Antibody Fv designs against a DUF433 domain-containing protein

The target was a DUF433 domain-containing protein from Actinomycetota.

Target sequence: MDLTSIIHMQPGVRGGQPCFKGTRISVNDVLDYLASGMSSDEIIADFPELTAVHIQAAIEFAALPERHLATPV

Starting Fv, numbered sequentially along each chain: VH: EVKLVESGGGLVQPGGSRKLSCAASGFTLSGYGMAWVRQAPGKGPEWVAFIFYVGNEAYYADTVTGRFTISRENAKNTLYLEMSSLRSEDTAMYYCARWTETPGGDYVYEYWGQGTSVTVSS VL: DVVMTQTPLSLPVSLGDQASISCRSSQSLLDDGGDTYLHWYLQKPGQSPKLLIYKVSNRASGVPDRFSGSGSGTDFTLKISRVEAEDLGVYFCSQDFESPVTFGGGTKLEIK

Here is the predicted structure of the unmutated complex.
């Protein structure tokens, strides 16, 4: 999917970490909840701004090499 | 080494316009978010504008929204700030800064240029 | 906007002294993920600001260990264990937890 339409990074929003567009919910928040054993439905119940597309986007972002292909290291 | 060099400042009358440039070397501009931060004499820095490296998404301080435009020309490795309808309150040293990831995965303004001075005076 | 208040405005010292600079934010900078988005910058005379400490207590690359940061919530401190001439200048705290990014008004470290 096109992650750039769903996830963005903005100064002054949670230290610039990747968040879902239009929210303060971070990709890492979702990944942490999944890792703790929460299902997608349970996460969406707790964060009604999110959809199944957001959960899938978090997983795809986590699978990217270096999580940011354009940043020099 | 990372280096940022601002230019295009000077004296301008209220209501006037000015375009600032920031030439980047030692890194590829298209891989980083970039900001303009200004500092009035004797004051703390004030964030002005930011442009993300994907989609050229731009954000502005309320004090400059509608008057300033941040942009970049990746082929020239150069960041710009177009300023219009300038006011005396816009008088400041203008810095460009690279938004750089910390080891913890958040971002800070690690590299700053030396600045270019803009004075708005009648 | 999050207001960053620094004290003192001016801190005269002798070389070799310990120095302590305070920064207070108008709201907590603690993120749900456990990080606190408070940073310190040093601006030497005639220069641009330079990152010193990020996320309260982490020294930026090349920053000597005589610099240390501490604090939590809304109250933060930068300490210099033995002030050297190269440490003189204006120190700014900043936050990037809540948009817009904001900076303190500064603390000038100077020779008395």

All structures and outcomes here were computed predictions, and none came from an assay.

The first mutant combined heavy-chain Phe52Trp and Tyr59Met with light-chain Asp96Tyr. Phe52 had packed on target Met9, Tyr59 had contacted target His8 and Gln10, and Asp96 had shared a backbone hydrogen bond with target Gly15. The mutant was a far weaker predicted hit than the starting sequence. It could not be placed reliably on the target, leaving the cause unclear.

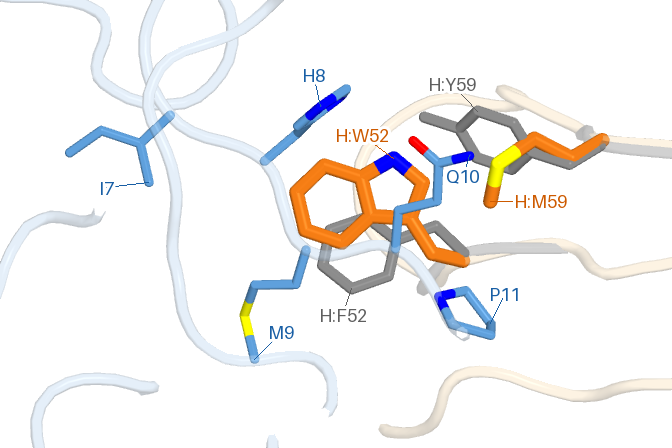
Heavy-chain Phe52Trp and Tyr59Met laid onto the earlier pose near target Ile7 to Pro11, with old side chains gray, new ones orange and target residues blue. The close-ups each come from a single predicted structure, whose polar contacts are dashed; the description keeps to bonds found in a majority of the models.

Light-chain Tyr37Phe was paired with light-chain Ser99Asn. Tyr37 had packed on target Arg14 and Gly15 and hydrogen-bonded to target Gln17 and the Arg14 backbone, while Ser99 had lain against target Gly12. Relative to the parent sequence, the pair was predicted to bind worse. No dependable pose emerged, though the missing tyrosine hydroxyl was a plausible cost.

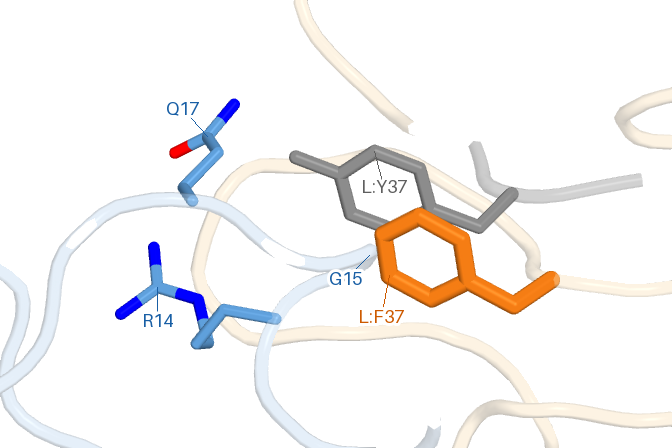
Light-chain Tyr37Phe with target Arg14, Gly15 and Gln17.

Heavy-chain Phe52Tyr came with light-chain Glu98Tyr, changing the ring against target Met9 and a glutamate salt-bridged to target Arg24. For predicted binding, the pair was beneficial, and it became the parent sequence. Tyr52 added packing on target His8 and a hydrogen bond to the Met9 backbone, presumably through its hydroxyl. Tyr98 packed on Arg24, a partner that often suits aromatic rings. Either swap could have supplied the gain.

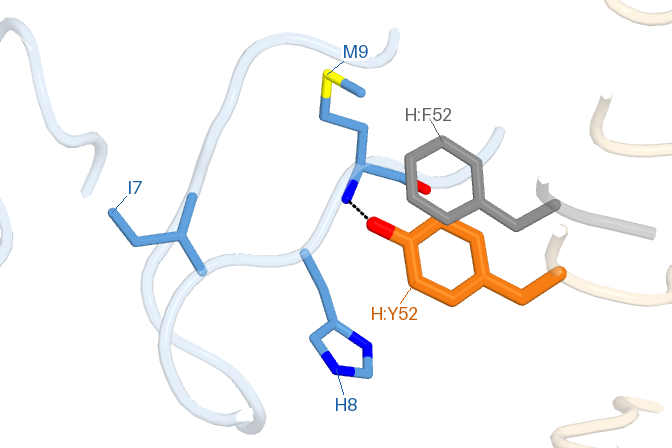
Heavy-chain Phe52Tyr with target Ile7, His8 and Met9.

Another mutant carried heavy-chain Gly31Ser and Trp99Gln with light-chain Val101Leu. Gly31 had grazed target Thr71, Trp99 had covered target Met9, Gln10, Pro11 and Gly16, and Val101 had packed on Pro11. Following these swaps, predicted binding was greatly reduced. The pose was uncertain, but losing the broad tryptophan ring seemed the likeliest cause.

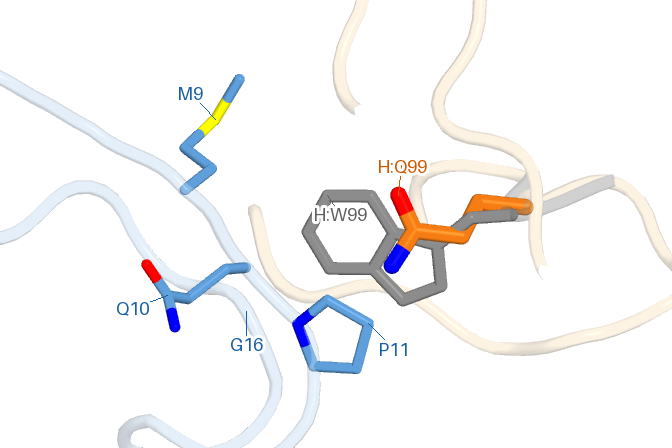
Heavy-chain Trp99Gln laid onto the earlier pose, with target Met9, Gln10, Pro11 and Gly16.

Heavy-chain Tyr109Arg and light-chain Tyr98Lys replaced rings that had packed on target Pro11 and Arg24, respectively. It seemed that they left predicted affinity lower. Arg109 made no lasting contact, and Lys98 kept only its backbone hydrogen bond to target Gly12. The lost packing probably mattered, as may a positive charge placed near Arg24.

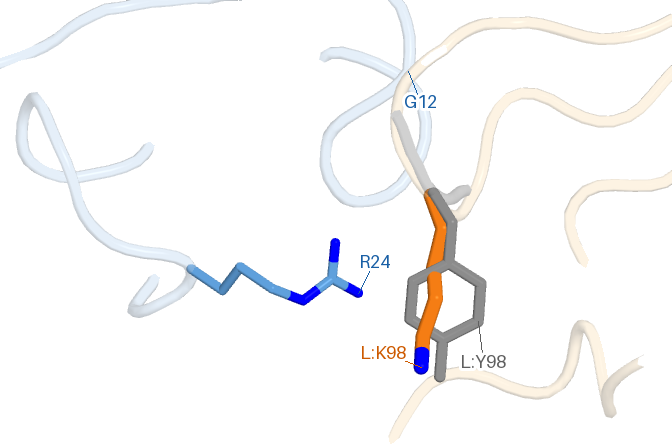
Light-chain Tyr98Lys with target Gly12 and Arg24.

Heavy-chain Gly31Ser, near target Thr71, was then combined with light-chain Tyr98Glu, which reverted the ring on target Arg24. This mutant was a weaker predicted hit than the parent sequence. Glu98 regained its salt bridge, while Ser31 found no stable partner. That suggested tyrosine suited the position better than glutamate, although the serine could also have been responsible.

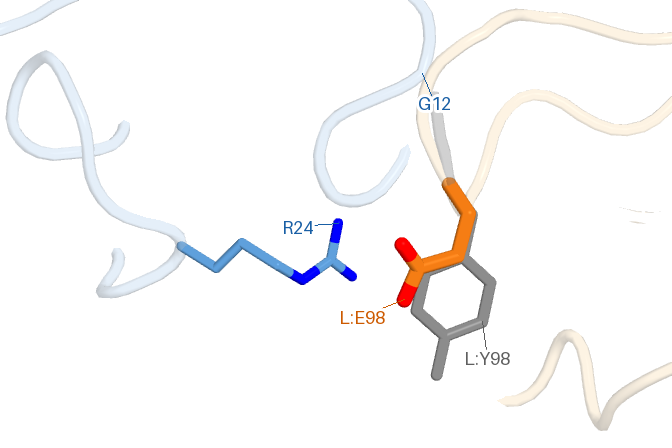
Light-chain Tyr98Glu with target Gly12 and Arg24.

Heavy-chain Tyr53Phe was tried with light-chain Phe97Glu. Tyr53 had hydrogen-bonded to the backbone of target Leu69, and Phe97 had packed on target Arg14 while its backbone bonded to Arg14 and target Arg24. Relative to the parent sequence, the mutant was predicted to bind better, and both swaps were carried forward. Phe53 packed on target Met9 and Ala70. Glu97 kept the backbone bonds and added a salt bridge to Arg24. That arginine now had both an acid and a ring as partners, which may explain some of the gain.

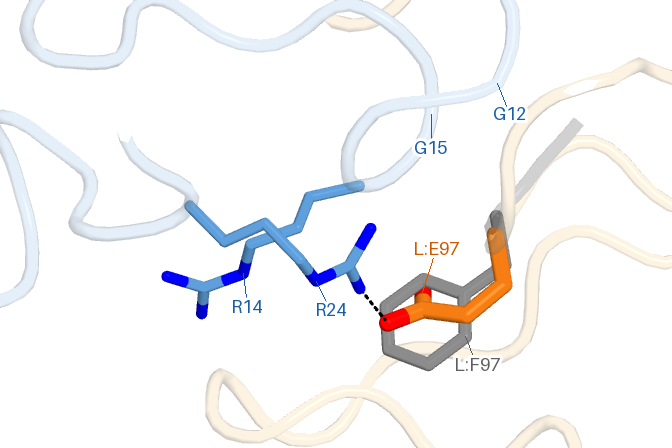
Light-chain Phe97Glu with target Gly12, Arg14, Gly15 and Arg24.

Heavy-chain Tyr107Phe came with light-chain Asp32Ala. Tyr107 had packed on target Met9 and Gly16, with a backbone bond to target Gly15, and Asp32 had only brushed target Arg14. For predicted binding, the swaps were about inconsequential, and the parent sequence stayed. Both positions kept their contacts, suggesting that neither the hydroxyl nor the peripheral charge contributed much.

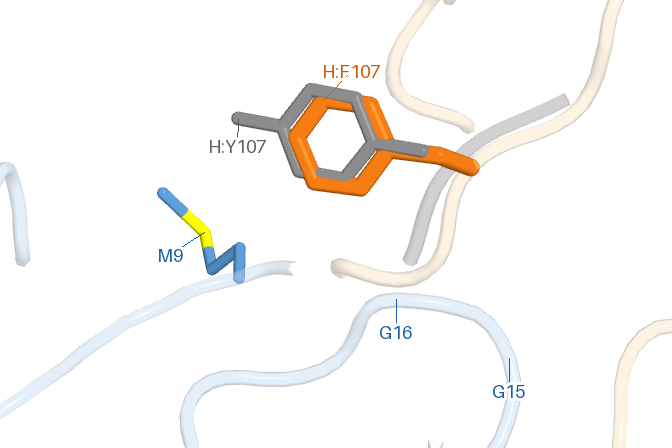
Heavy-chain Tyr107Phe with target Met9, Gly15 and Gly16.

Heavy-chain Tyr59His and Glu101Leu were joined by light-chain Asp96Thr. Tyr59 had contacted target His8 and Gln10, Glu101 had hydrogen-bonded to target His68, and Asp96 had bonded to the backbone of target Gly12 and Gly15. Following these swaps, predicted binding was enhanced, and all three entered the parent sequence. His59 hydrogen-bonded to Gln10, Leu101 merely grazed target Thr71, and Thr96 paired backbone to backbone with both glycines. Heavy-chain Trp99 gained a bond to the target Met9 backbone, although heavy-chain Phe53 lost its packing. The target loop may have seated better, but no single swap could be credited.

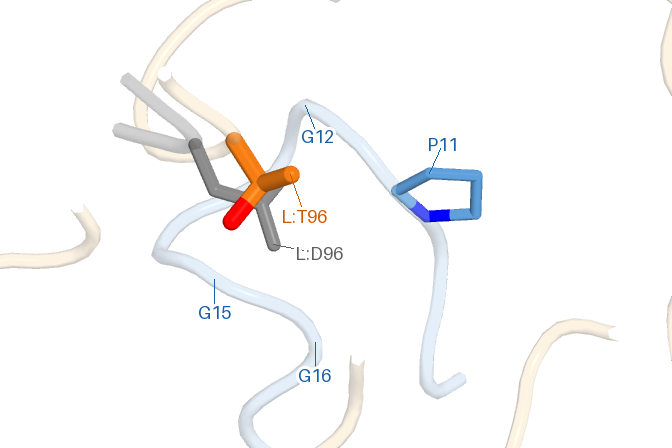
Light-chain Asp96Thr with target Pro11, Gly12, Gly15 and Gly16.

Heavy-chain Phe50Leu and light-chain Ser99Ala altered residues that had packed on target Pro11 and Gly12, respectively. It seemed that they left predicted affinity much lower. Leu50 left Pro11 and scarcely reached target Gln10, while Ala99 kept its backbone bond to Gly12 without the packing. Heavy-chain Trp99 also lost its bond to target Met9. The smaller side chains probably supported the loop less well.

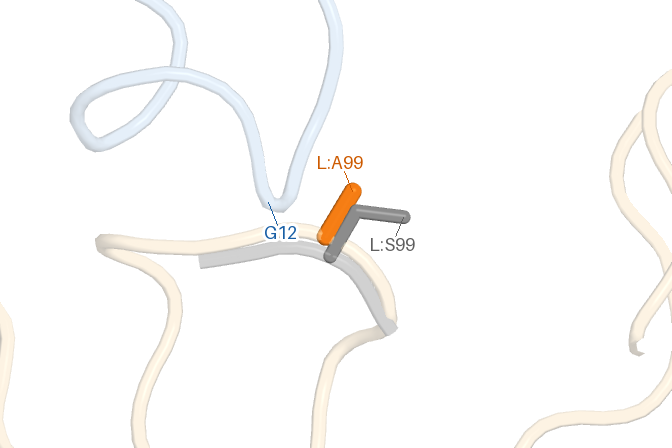
Light-chain Ser99Ala with target Gly12.

Three light-chain swaps followed: Asp31Glu, Ser99Thr and Val101Ser. Asp31 had formed a salt bridge with target Arg14 and a hydrogen bond with target Gln17, while Ser99 and Val101 had packed on target Gly12 and Pro11. The mutant was a far weaker predicted hit than the parent sequence. No trustworthy pose was available to explain this, but the modest changes hinted at a site sensitive to side-chain length and shape.

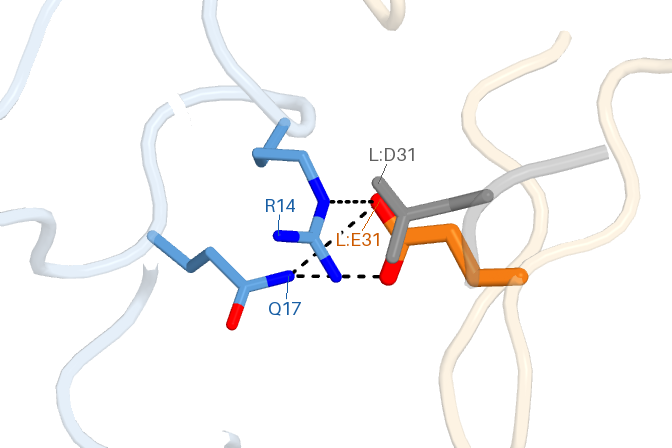
Light-chain Asp31Glu with target Arg14 and Gln17.

Heavy-chain Trp99Tyr was paired with light-chain Tyr37Glu. Trp99 had bonded to the target Met9 backbone and packed on target Gln10, Pro11 and Gly15. Tyr37 had packed on target Arg14 and Gly15 and bonded to target Gln17. Relative to the parent sequence, the pair was predicted to bind far worse. Tyr99 still touched Pro11 but bonded to the backbone of target Gly15 and Gly16 instead of Met9. Glu37 kept the packing, lost the Gln17 bond and formed no salt bridge with Arg14. The new bonds apparently could not make up for the original rings' fit.

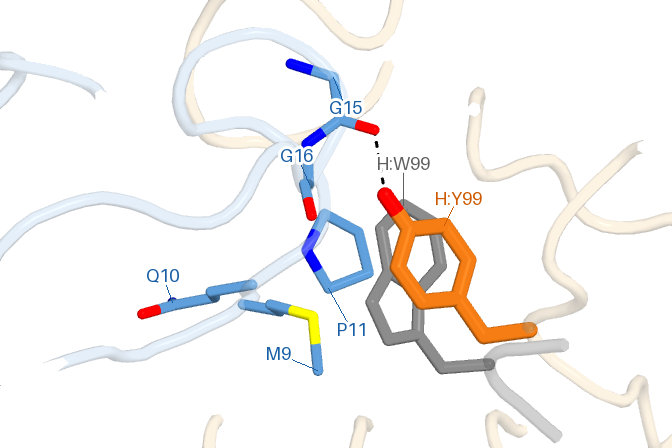
Heavy-chain Trp99Tyr with target Met9, Gln10, Pro11, Gly15 and Gly16.

Light-chain Asp32Ser and Tyr37Gln changed the acid at the edge of target Arg14 and the ring bonded to target Gln17. For predicted binding, they were very harmful. Ser32 gained a hydrogen bond to Arg14, but Gln37 lost the Gln17 bond, and heavy-chain Trp99 lost its bond to target Met9. Since alanine had seemed tolerable at position 32, losing Tyr37 was the likelier cause.

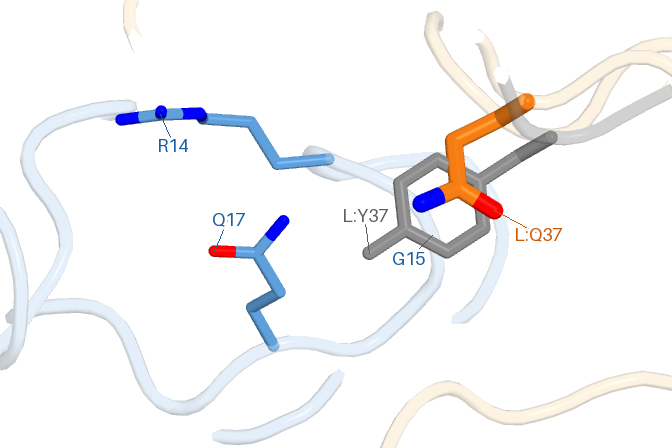
Light-chain Tyr37Gln with target Arg14, Gly15 and Gln17.

Light-chain Asp32Tyr and Gly33Met enlarged two residues that had hardly touched target Arg14. Following these swaps, predicted binding was sharply reduced. Both packed on Arg14 and reached target Asp29, and Tyr32 also met target Phe47. However, light-chain Asp31 lost its bond to target Gln17, and heavy-chain Trp99 lost its bond to target Met9. Bulk at the rim may have disturbed the central fit.

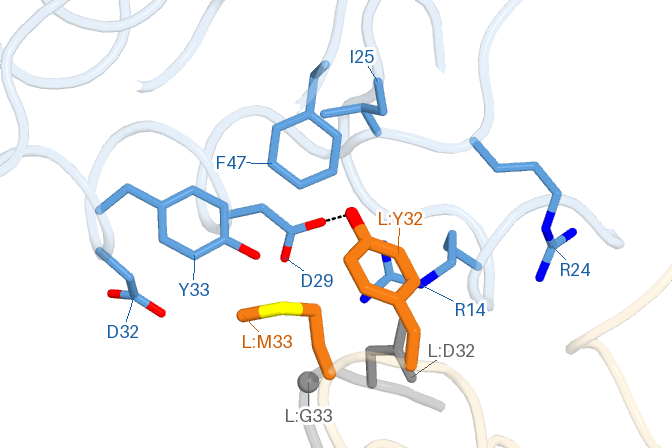
Light-chain Asp32Tyr and Gly33Met with target Arg14, Asp29, Phe47 and nearby residues.

Heavy-chain Tyr52Phe, Trp99Gln and Tyr107Asn changed three rings around target Met9. Tyr52 and Trp99 had bonded to its backbone, and Tyr107 had packed on it and on target Gly16. It seemed that the swaps left predicted affinity far lower. The model settled on no clear pose, plausibly because two rings and a bonding hydroxyl were removed together.

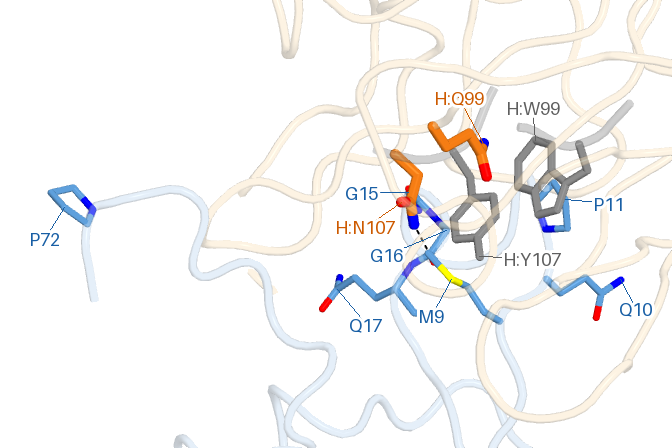
Heavy-chain Tyr107Asn and Trp99Gln with target Met9 to Pro11, Gly15 to Gln17 and Pro72.

Heavy-chain Phe50Ile and light-chain Ser99His replaced the residues against target Pro11 and Gly12. The mutant was a far weaker predicted hit than the parent sequence. Ile50 still packed on Pro11, but His99 kept only the backbone bond to Gly12, and heavy-chain Trp99 lost its contacts with target Met9 and Gln10. As with leucine and alanine at these positions, a changed shape seemed to unsettle the neighbouring tryptophan.

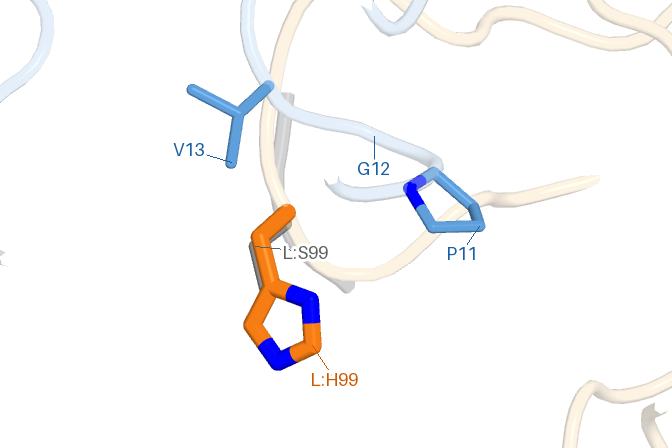
Light-chain Ser99His with target Pro11, Gly12 and Val13.

The best design carried heavy-chain Phe52Tyr, Tyr53Phe, Tyr59His and Glu101Leu with light-chain Asp96Thr, Phe97Glu and Glu98Tyr. It was predicted to bind far better than the starting sequence, with a confidently modelled interface.

Final sequence: VH: EVKLVESGGGLVQPGGSRKLSCAASGFTLSGYGMAWVRQAPGKGPEWVAFIYFVGNEAHYADTVTGRFTISRENAKNTLYLEMSSLRSEDTAMYYCARWTLTPGGDYVYEYWGQGTSVTVSS VL: DVVMTQTPLSLPVSLGDQASISCRSSQSLLDDGGDTYLHWYLQKPGQSPKLLIYKVSNRASGVPDRFSGSGSGTDFTLKISRVEAEDLGVYFCSQTEYSPVTFGGGTKLEIK

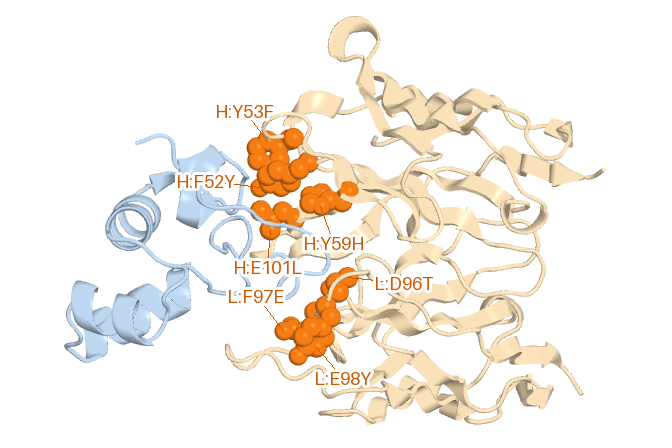
The whole final complex, with the target pale blue, the binder pale orange and side chains that differ from the start as orange spheres.

Overall, the predictions favored a close fit around the target loop from His8 to Gln17, though swaps were always grouped and individual preferences remained inferences. On the heavy chain, they favored aromatic Phe50, Trp99 and Tyr109 against target Pro11, tyrosine or phenylalanine at 107, and hydrogen bonds from Tyr52 and Trp99 to the target Met9 backbone and from His59 to target Gln10. On the light chain, they favored Asp31 and Tyr37 at target Arg14 and Gln17, Thr96 and Ser99 along the loop's glycines, Val101 on Pro11, and an acid at 97 beside a ring at 98 for target Arg24. They disfavored mutants that replaced heavy-chain Phe50 or Trp99, replaced light-chain Tyr37 or Ser99, put a positive charge by Arg24, or added bulk at light-chain positions 32 and 33.